Interviewer: A phenylalanine sits on a strand at this site, between an acidic loop and a helix. It belongs to our target, a polymerase nucleotidyl transferase domain-containing protein from Lachnospiraceae.

The target sequence is: MCTKSELKIVLQEVENASKQLYGDKLNKIILYGSYARGDNTEESDIDIMIILDGDIDDVKKMRSLTAEMASNISIEQEVFLSIVLRDKKHFEDSLDFLPFYQNIEREGITVYG

The starting 92-residue minibinder is: QNKKDLREFLEEMIERVERRAKRKIDIIRDAAENARREVRDLLKEAKDSEEDEEAKERALEALEYLAEYELDFIIEQYKVQKKKFEEKLEEQ

Designer: That is target F80, which meets the binder's first helix. All the structures and binding effects here are computed, not measured. Each mutant puts substitutions into the current lead, initially the starting binder, and is compared with it.

Interviewer: Tell me plainly whether R23H/E76Q helps or harms predicted binding.

Designer: Neither, really. H23 loses the salt bridge to target D45, and Q76 leaves target R63 to graze S64. Neither old contact seems essential here, and the lead stands.

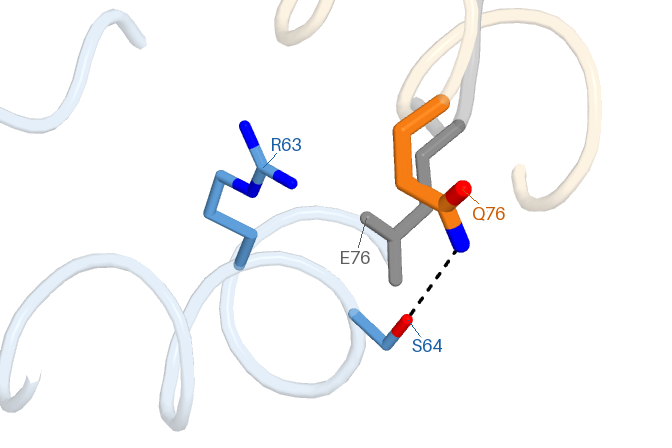
E76Q beside target R63 and S64, with the old side chain gray, the new orange and target residues blue. Only one of the repeated predictions is pictured each time, with dashes for its possible hydrogen bonds; a bond that most other predictions lack is treated as absent in the text.

Interviewer: What verdict would you give L6F/Q77H?

Designer: Favourable; predicted binding goes up, and both substitutions enter the lead. L6 has no steady contact, whereas F6 reaches target I75 and E78. H77 keeps the glutamine's packing on target A67 and adds T66 and I83. Either ring could help by covering more surface.

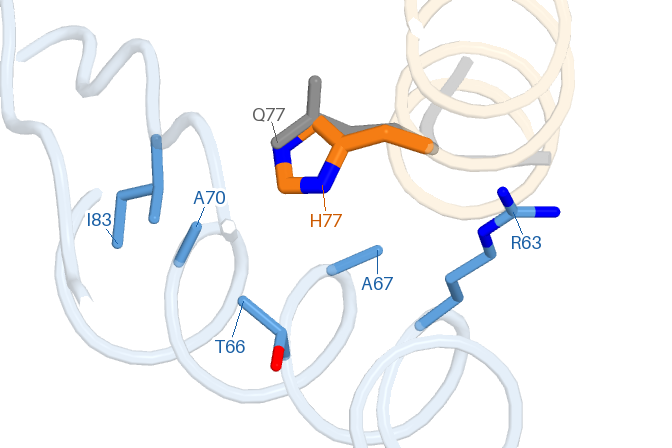
Q77H among target T66, A67 and I83.

Interviewer: Does A59V/L66V reduce the predicted affinity?

Designer: No, it leaves it about level, so neither is kept. In the second helix, V59 loses target F97, while V66 retains target H90 and L98 and adds S94.

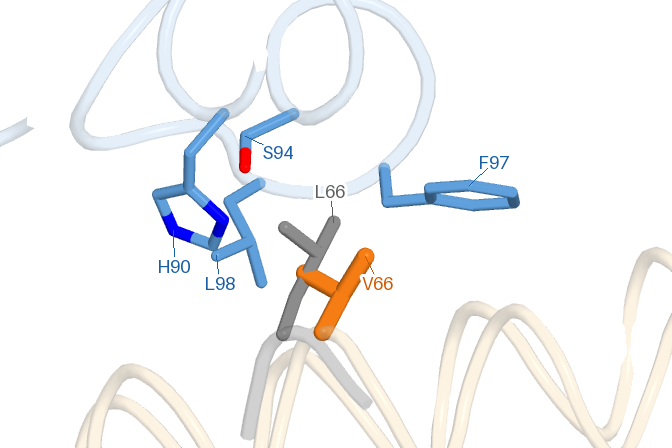
L66V near target H90, S94 and L98.

Interviewer: Does M13Y/K24M help or harm?

Designer: It harms predicted binding, and is dropped. Y13 stays on target F80 and adds hydrogen bonds to S74 and the L81 backbone. M24 trades a hydrogen bond to target S82 for packing on F100. Binder V17 and R20 lose target F80, which may offset the gains.

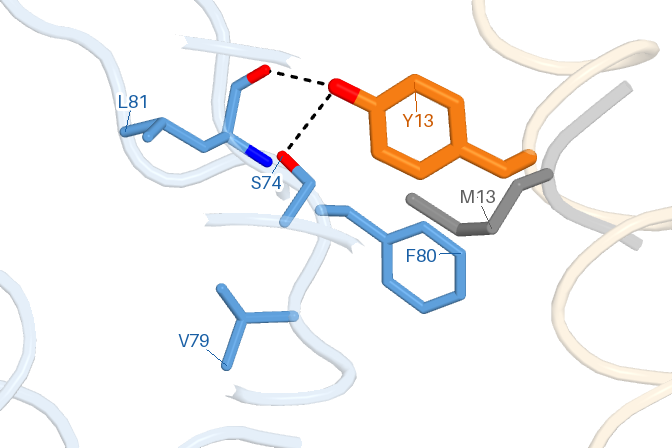
M13Y beside target S74, F80 and L81.

Interviewer: Your verdict on R23Y/D72Y?

Designer: Unfavourable; modelled binding goes down, so the lead stays. Y23 gives up a faint contact with target D45. Y72 packs against target K60 and R63, which the aspartate hardly reaches. Those contacts don't explain the decline, though both substitutions remove a charge.

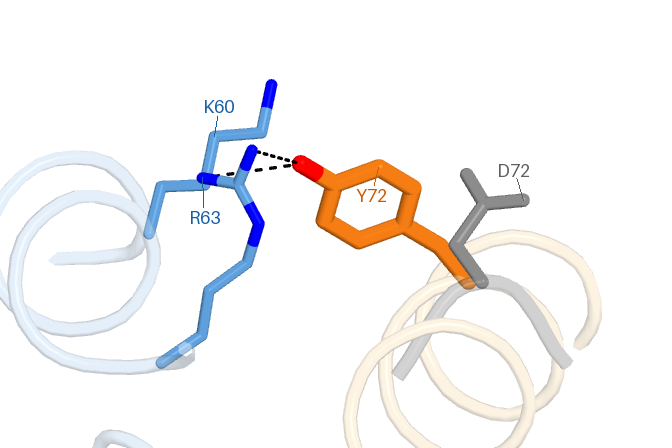
D72Y beside target K60 and R63.

Interviewer: Does R16M/L63S weaken binding?

Designer: No, the prediction hardly moves, and we pass it over. M16 keeps target F80 but loses salt bridges to E43 and D45, while S63 nearly loses target L98. Binder R20 picks up target E43, perhaps compensating.

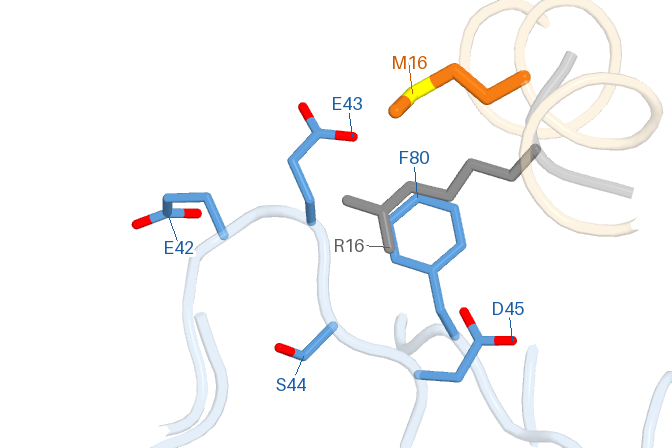
R16M near target E43, D45 and F80.

Interviewer: Plainly, does A62K/K84V help or harm?

Designer: It helps, by prediction, and becomes the current lead. Where alanine has no steady contact, K62 forms a salt bridge with target D93 and packs on F97, suiting its charged tip and long hydrocarbon stem. V84 keeps target S71, exchanging a hydrogen bond to N72 for packing on E68. Either could be responsible.

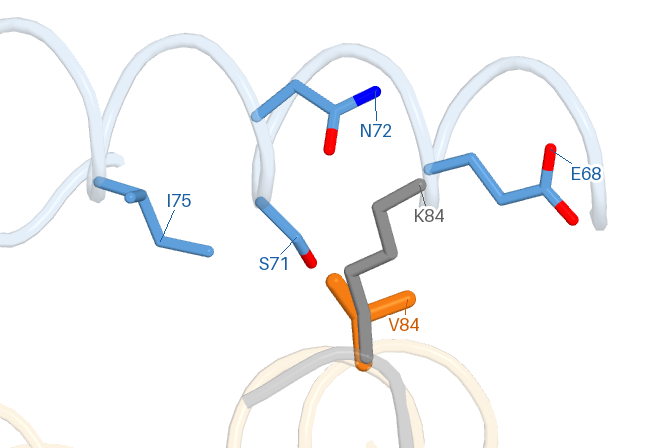
K84V against target E68, S71 and N72.

Interviewer: How do you judge K24R/K44E?

Designer: Neutral; computed binding is flat, and the lead is unchanged. R24 keeps the hydrogen bond to target S82, adding one to Y32 and a salt bridge to D47. Binder position 44 has no steady contact either way.

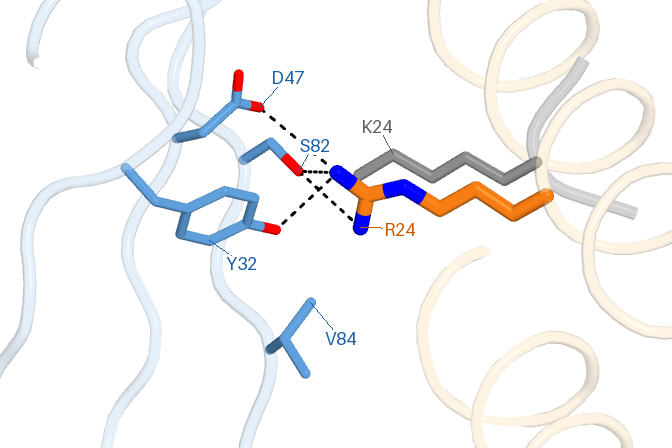
K24R among target Y32, D47 and S82.

Interviewer: Does E70Y/E76L lower affinity?

Designer: Yes, the prediction falls sharply, and we discard it. The mutant has no reliable bound arrangement, so I can only describe what is removed. Binder E70 pairs with target R86 and hydrogen-bonds to H90 and Y101; binder E76 pairs with target R63 and hydrogen-bonds to S64. Losing both acids opposite arginines plausibly explains it.

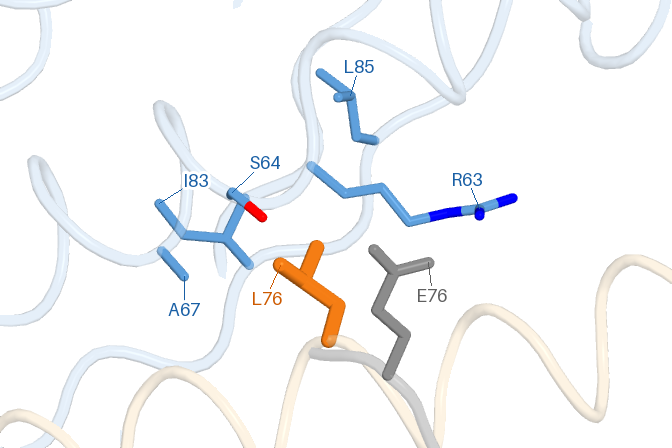
E76L near target R63 and S64.

Interviewer: Is E70I/V84L a help or a harm?

Designer: A predicted harm, so it is left out. I70 still touches target Y101 but cannot make the glutamate's salt bridge or hydrogen bonds. L84 meets target E68 and S71 just as valine does, so I suspect position 70.

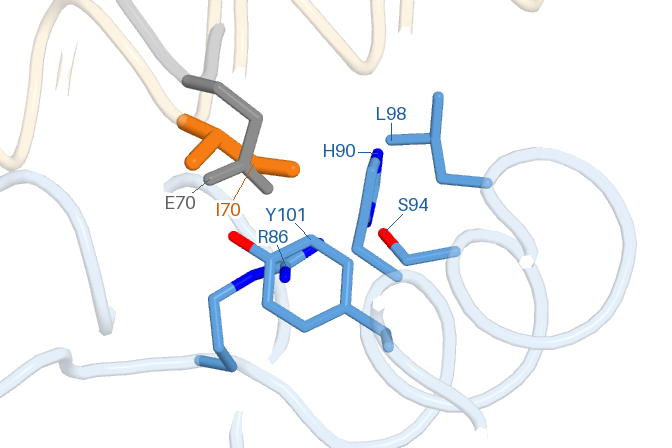
E70I facing target R86, H90 and Y101.

Interviewer: What is the verdict on E15R/E70D?

Designer: Favourable; predicted binding rises, and both carry forward. D70 preserves the polar links to target R86, H90 and Y101, while giving up L98. The shorter acid may fit better, but position 15, with no steady contact before or after, could contribute through overall charge.

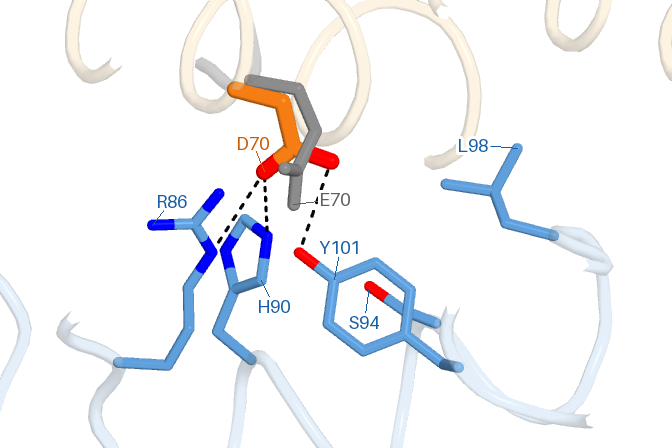
E70D facing target R86, H90 and Y101.

Interviewer: Does F73W/V84R reduce affinity?

Designer: Yes, the modelled affinity drops, so the lead holds. W73 keeps the phenylalanine's contacts with target R63, V84, L85 and R86, adding T66 and a hydrogen bond to the I83 backbone. R84 trades target E68 for a hydrogen bond to N72. Extra bulk may strain the fit, though the contacts don't show it.

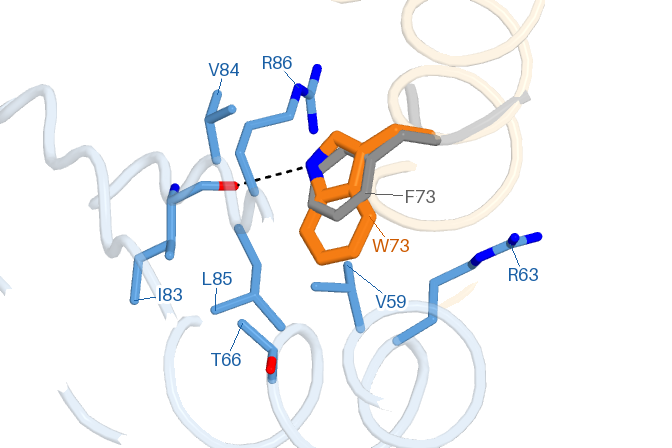
F73W among target R63, T66, I83 and L85.

Interviewer: Does R20K/Y69A help or harm?

Designer: Neither, in the prediction, and neither is adopted. K20 loses a hydrogen bond to the target's E43 backbone but pairs with D47 as well as D45. A69 sheds most of the tyrosine's packing on target I56, K60, R86 and H90. A gain could be masking a loss.

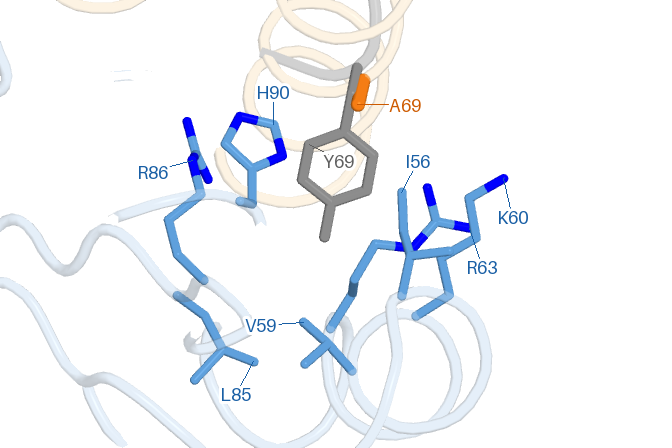
Y69A near target I56, K60, R86 and H90.

Interviewer: And your verdict on F6R/D70A?

Designer: Unfavourable; expected binding declines, and we keep the lead. R6 only brushes target I75, a hydrophobic partner better suited to phenylalanine. A70 loses the polar links to target R86, H90 and Y101. Both losses may matter.

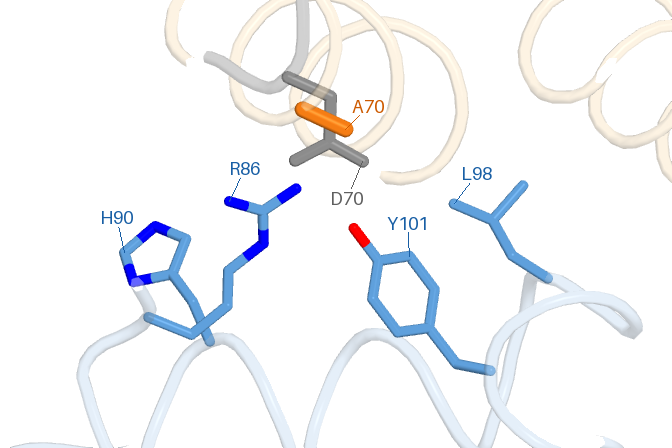
D70A facing target R86, H90 and Y101.

Interviewer: Does F73V/E76Y cost affinity?

Designer: Yes, a great deal in the prediction, so it goes. V73 loses target R63 and V84 and scarcely reaches L85 and R86, probably leaving a hollow. Y76 packs on target R63 and S64 but lacks the glutamate's charge and its hydrogen bond to S64.

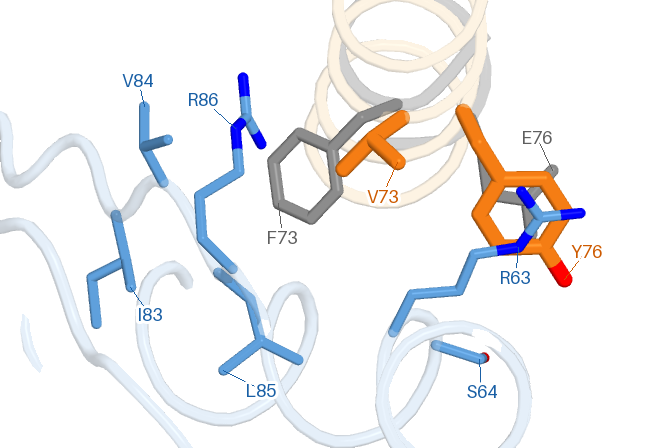
F73V/E76Y opposite target R63, S64, L85 and R86.

Interviewer: Tell me whether L66F/Y69V helps or harms.

Designer: It harms computed binding, and is set aside. F66 adds target S94 to the leucine's H90, D93 and F97, while V69 loses target K60 and R86. Since the mutant with alanine at 69 holds level, crowding by F66 is possible, but unproven.

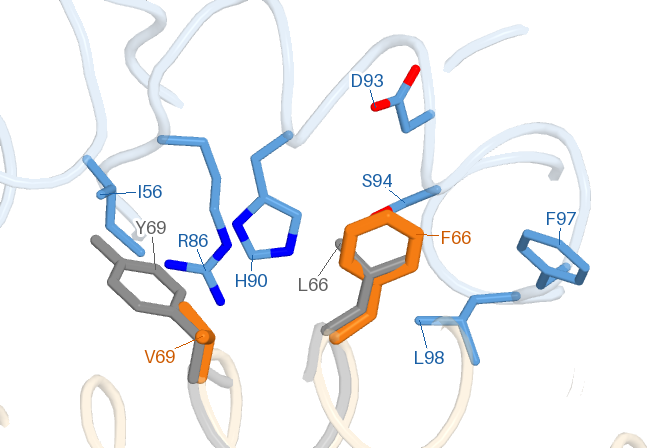
L66F/Y69V near target I56, R86, H90 and F97.

Interviewer: How would you rate R20K/K24R?

Designer: Favourable; predicted binding improves, making this the current lead. K20 gives up the target's E43 backbone but pairs with D45 and D47 and packs on F80. R24 exchanges target S82 for a hydrogen bond to Y32, a salt bridge to D47 and packing on F100. Each appears earlier in a neutral mutant, so they may cooperate around target D47, though the backgrounds differ.

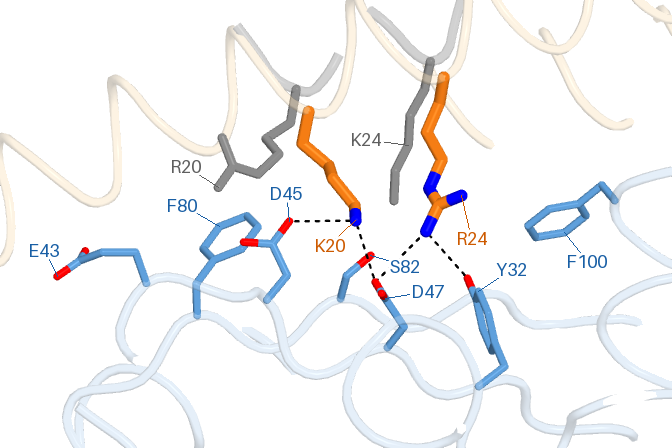
R20K/K24R around target Y32, D45, D47 and F100.

Interviewer: Does L10M/R16P reduce affinity?

Designer: Yes, predicted affinity falls, so neither stays. M10 meets target I75 as leucine does. P16 loses target E43, D45 and F80, and binder V17 and K20 also leave that phenylalanine. As methionine at 16 seems tolerated, proline may be distorting the helix.

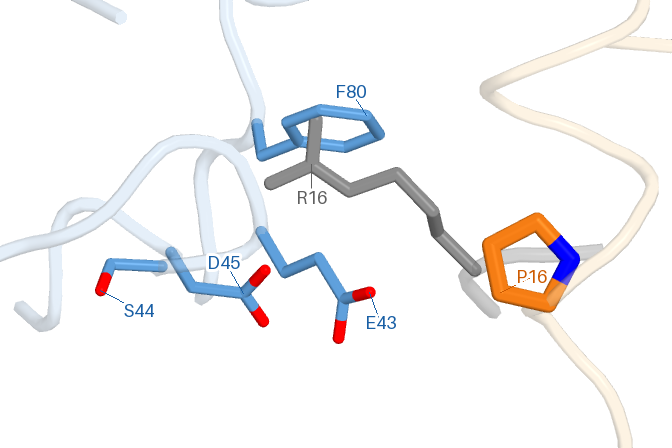
R16P near target E43, D45 and F80.

Interviewer: Which design is best overall?

Designer: The one carrying L6F/E15R/R20K/K24R/A62K/E70D/Q77H/K84V. It is predicted to bind far better than the start, with a confidently modelled interface.

Its sequence is: QNKKDFREFLEEMIRRVERKAKRRIDIIRDAAENARREVRDLLKEAKDSEEDEEAKERALEKLEYLAEYDLDFIIEHYKVQKKVFEEKLEEQ

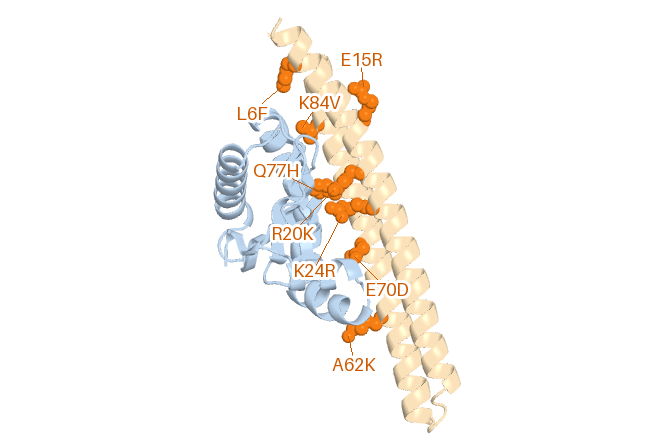
The final complex, target pale blue and binder pale orange, with side chains that differ from the start as orange spheres.

Interviewer: So what does this target want from a binder?

Designer: The predictions favour matched charges around well-fitted packing, though paired substitutions leave individual credit uncertain. On the second helix, they favour an acid at 70, aspartate in the best design, facing target R86, H90 and Y101. Beside it, phenylalanine at 73 lies against target R63 and the V84 to R86 strand. Lysine at 62 suits target D93 and F97, histidine at 77 covers target T66, A67 and I83, and valine at 84 fits target E68 and S71.

On the first helix, they favour lysine at 20 and arginine at 24 for target D45 and D47, phenylalanine at 6 for target I75, and continued packing on target F80 from binder M13 and V17.

They argue against nonpolar or aromatic replacements at 70, resizing F73, large hydrophobic residues at 76 and proline within the helix. Extra contacts from a bulkier side chain are not enough on their own to improve predicted binding.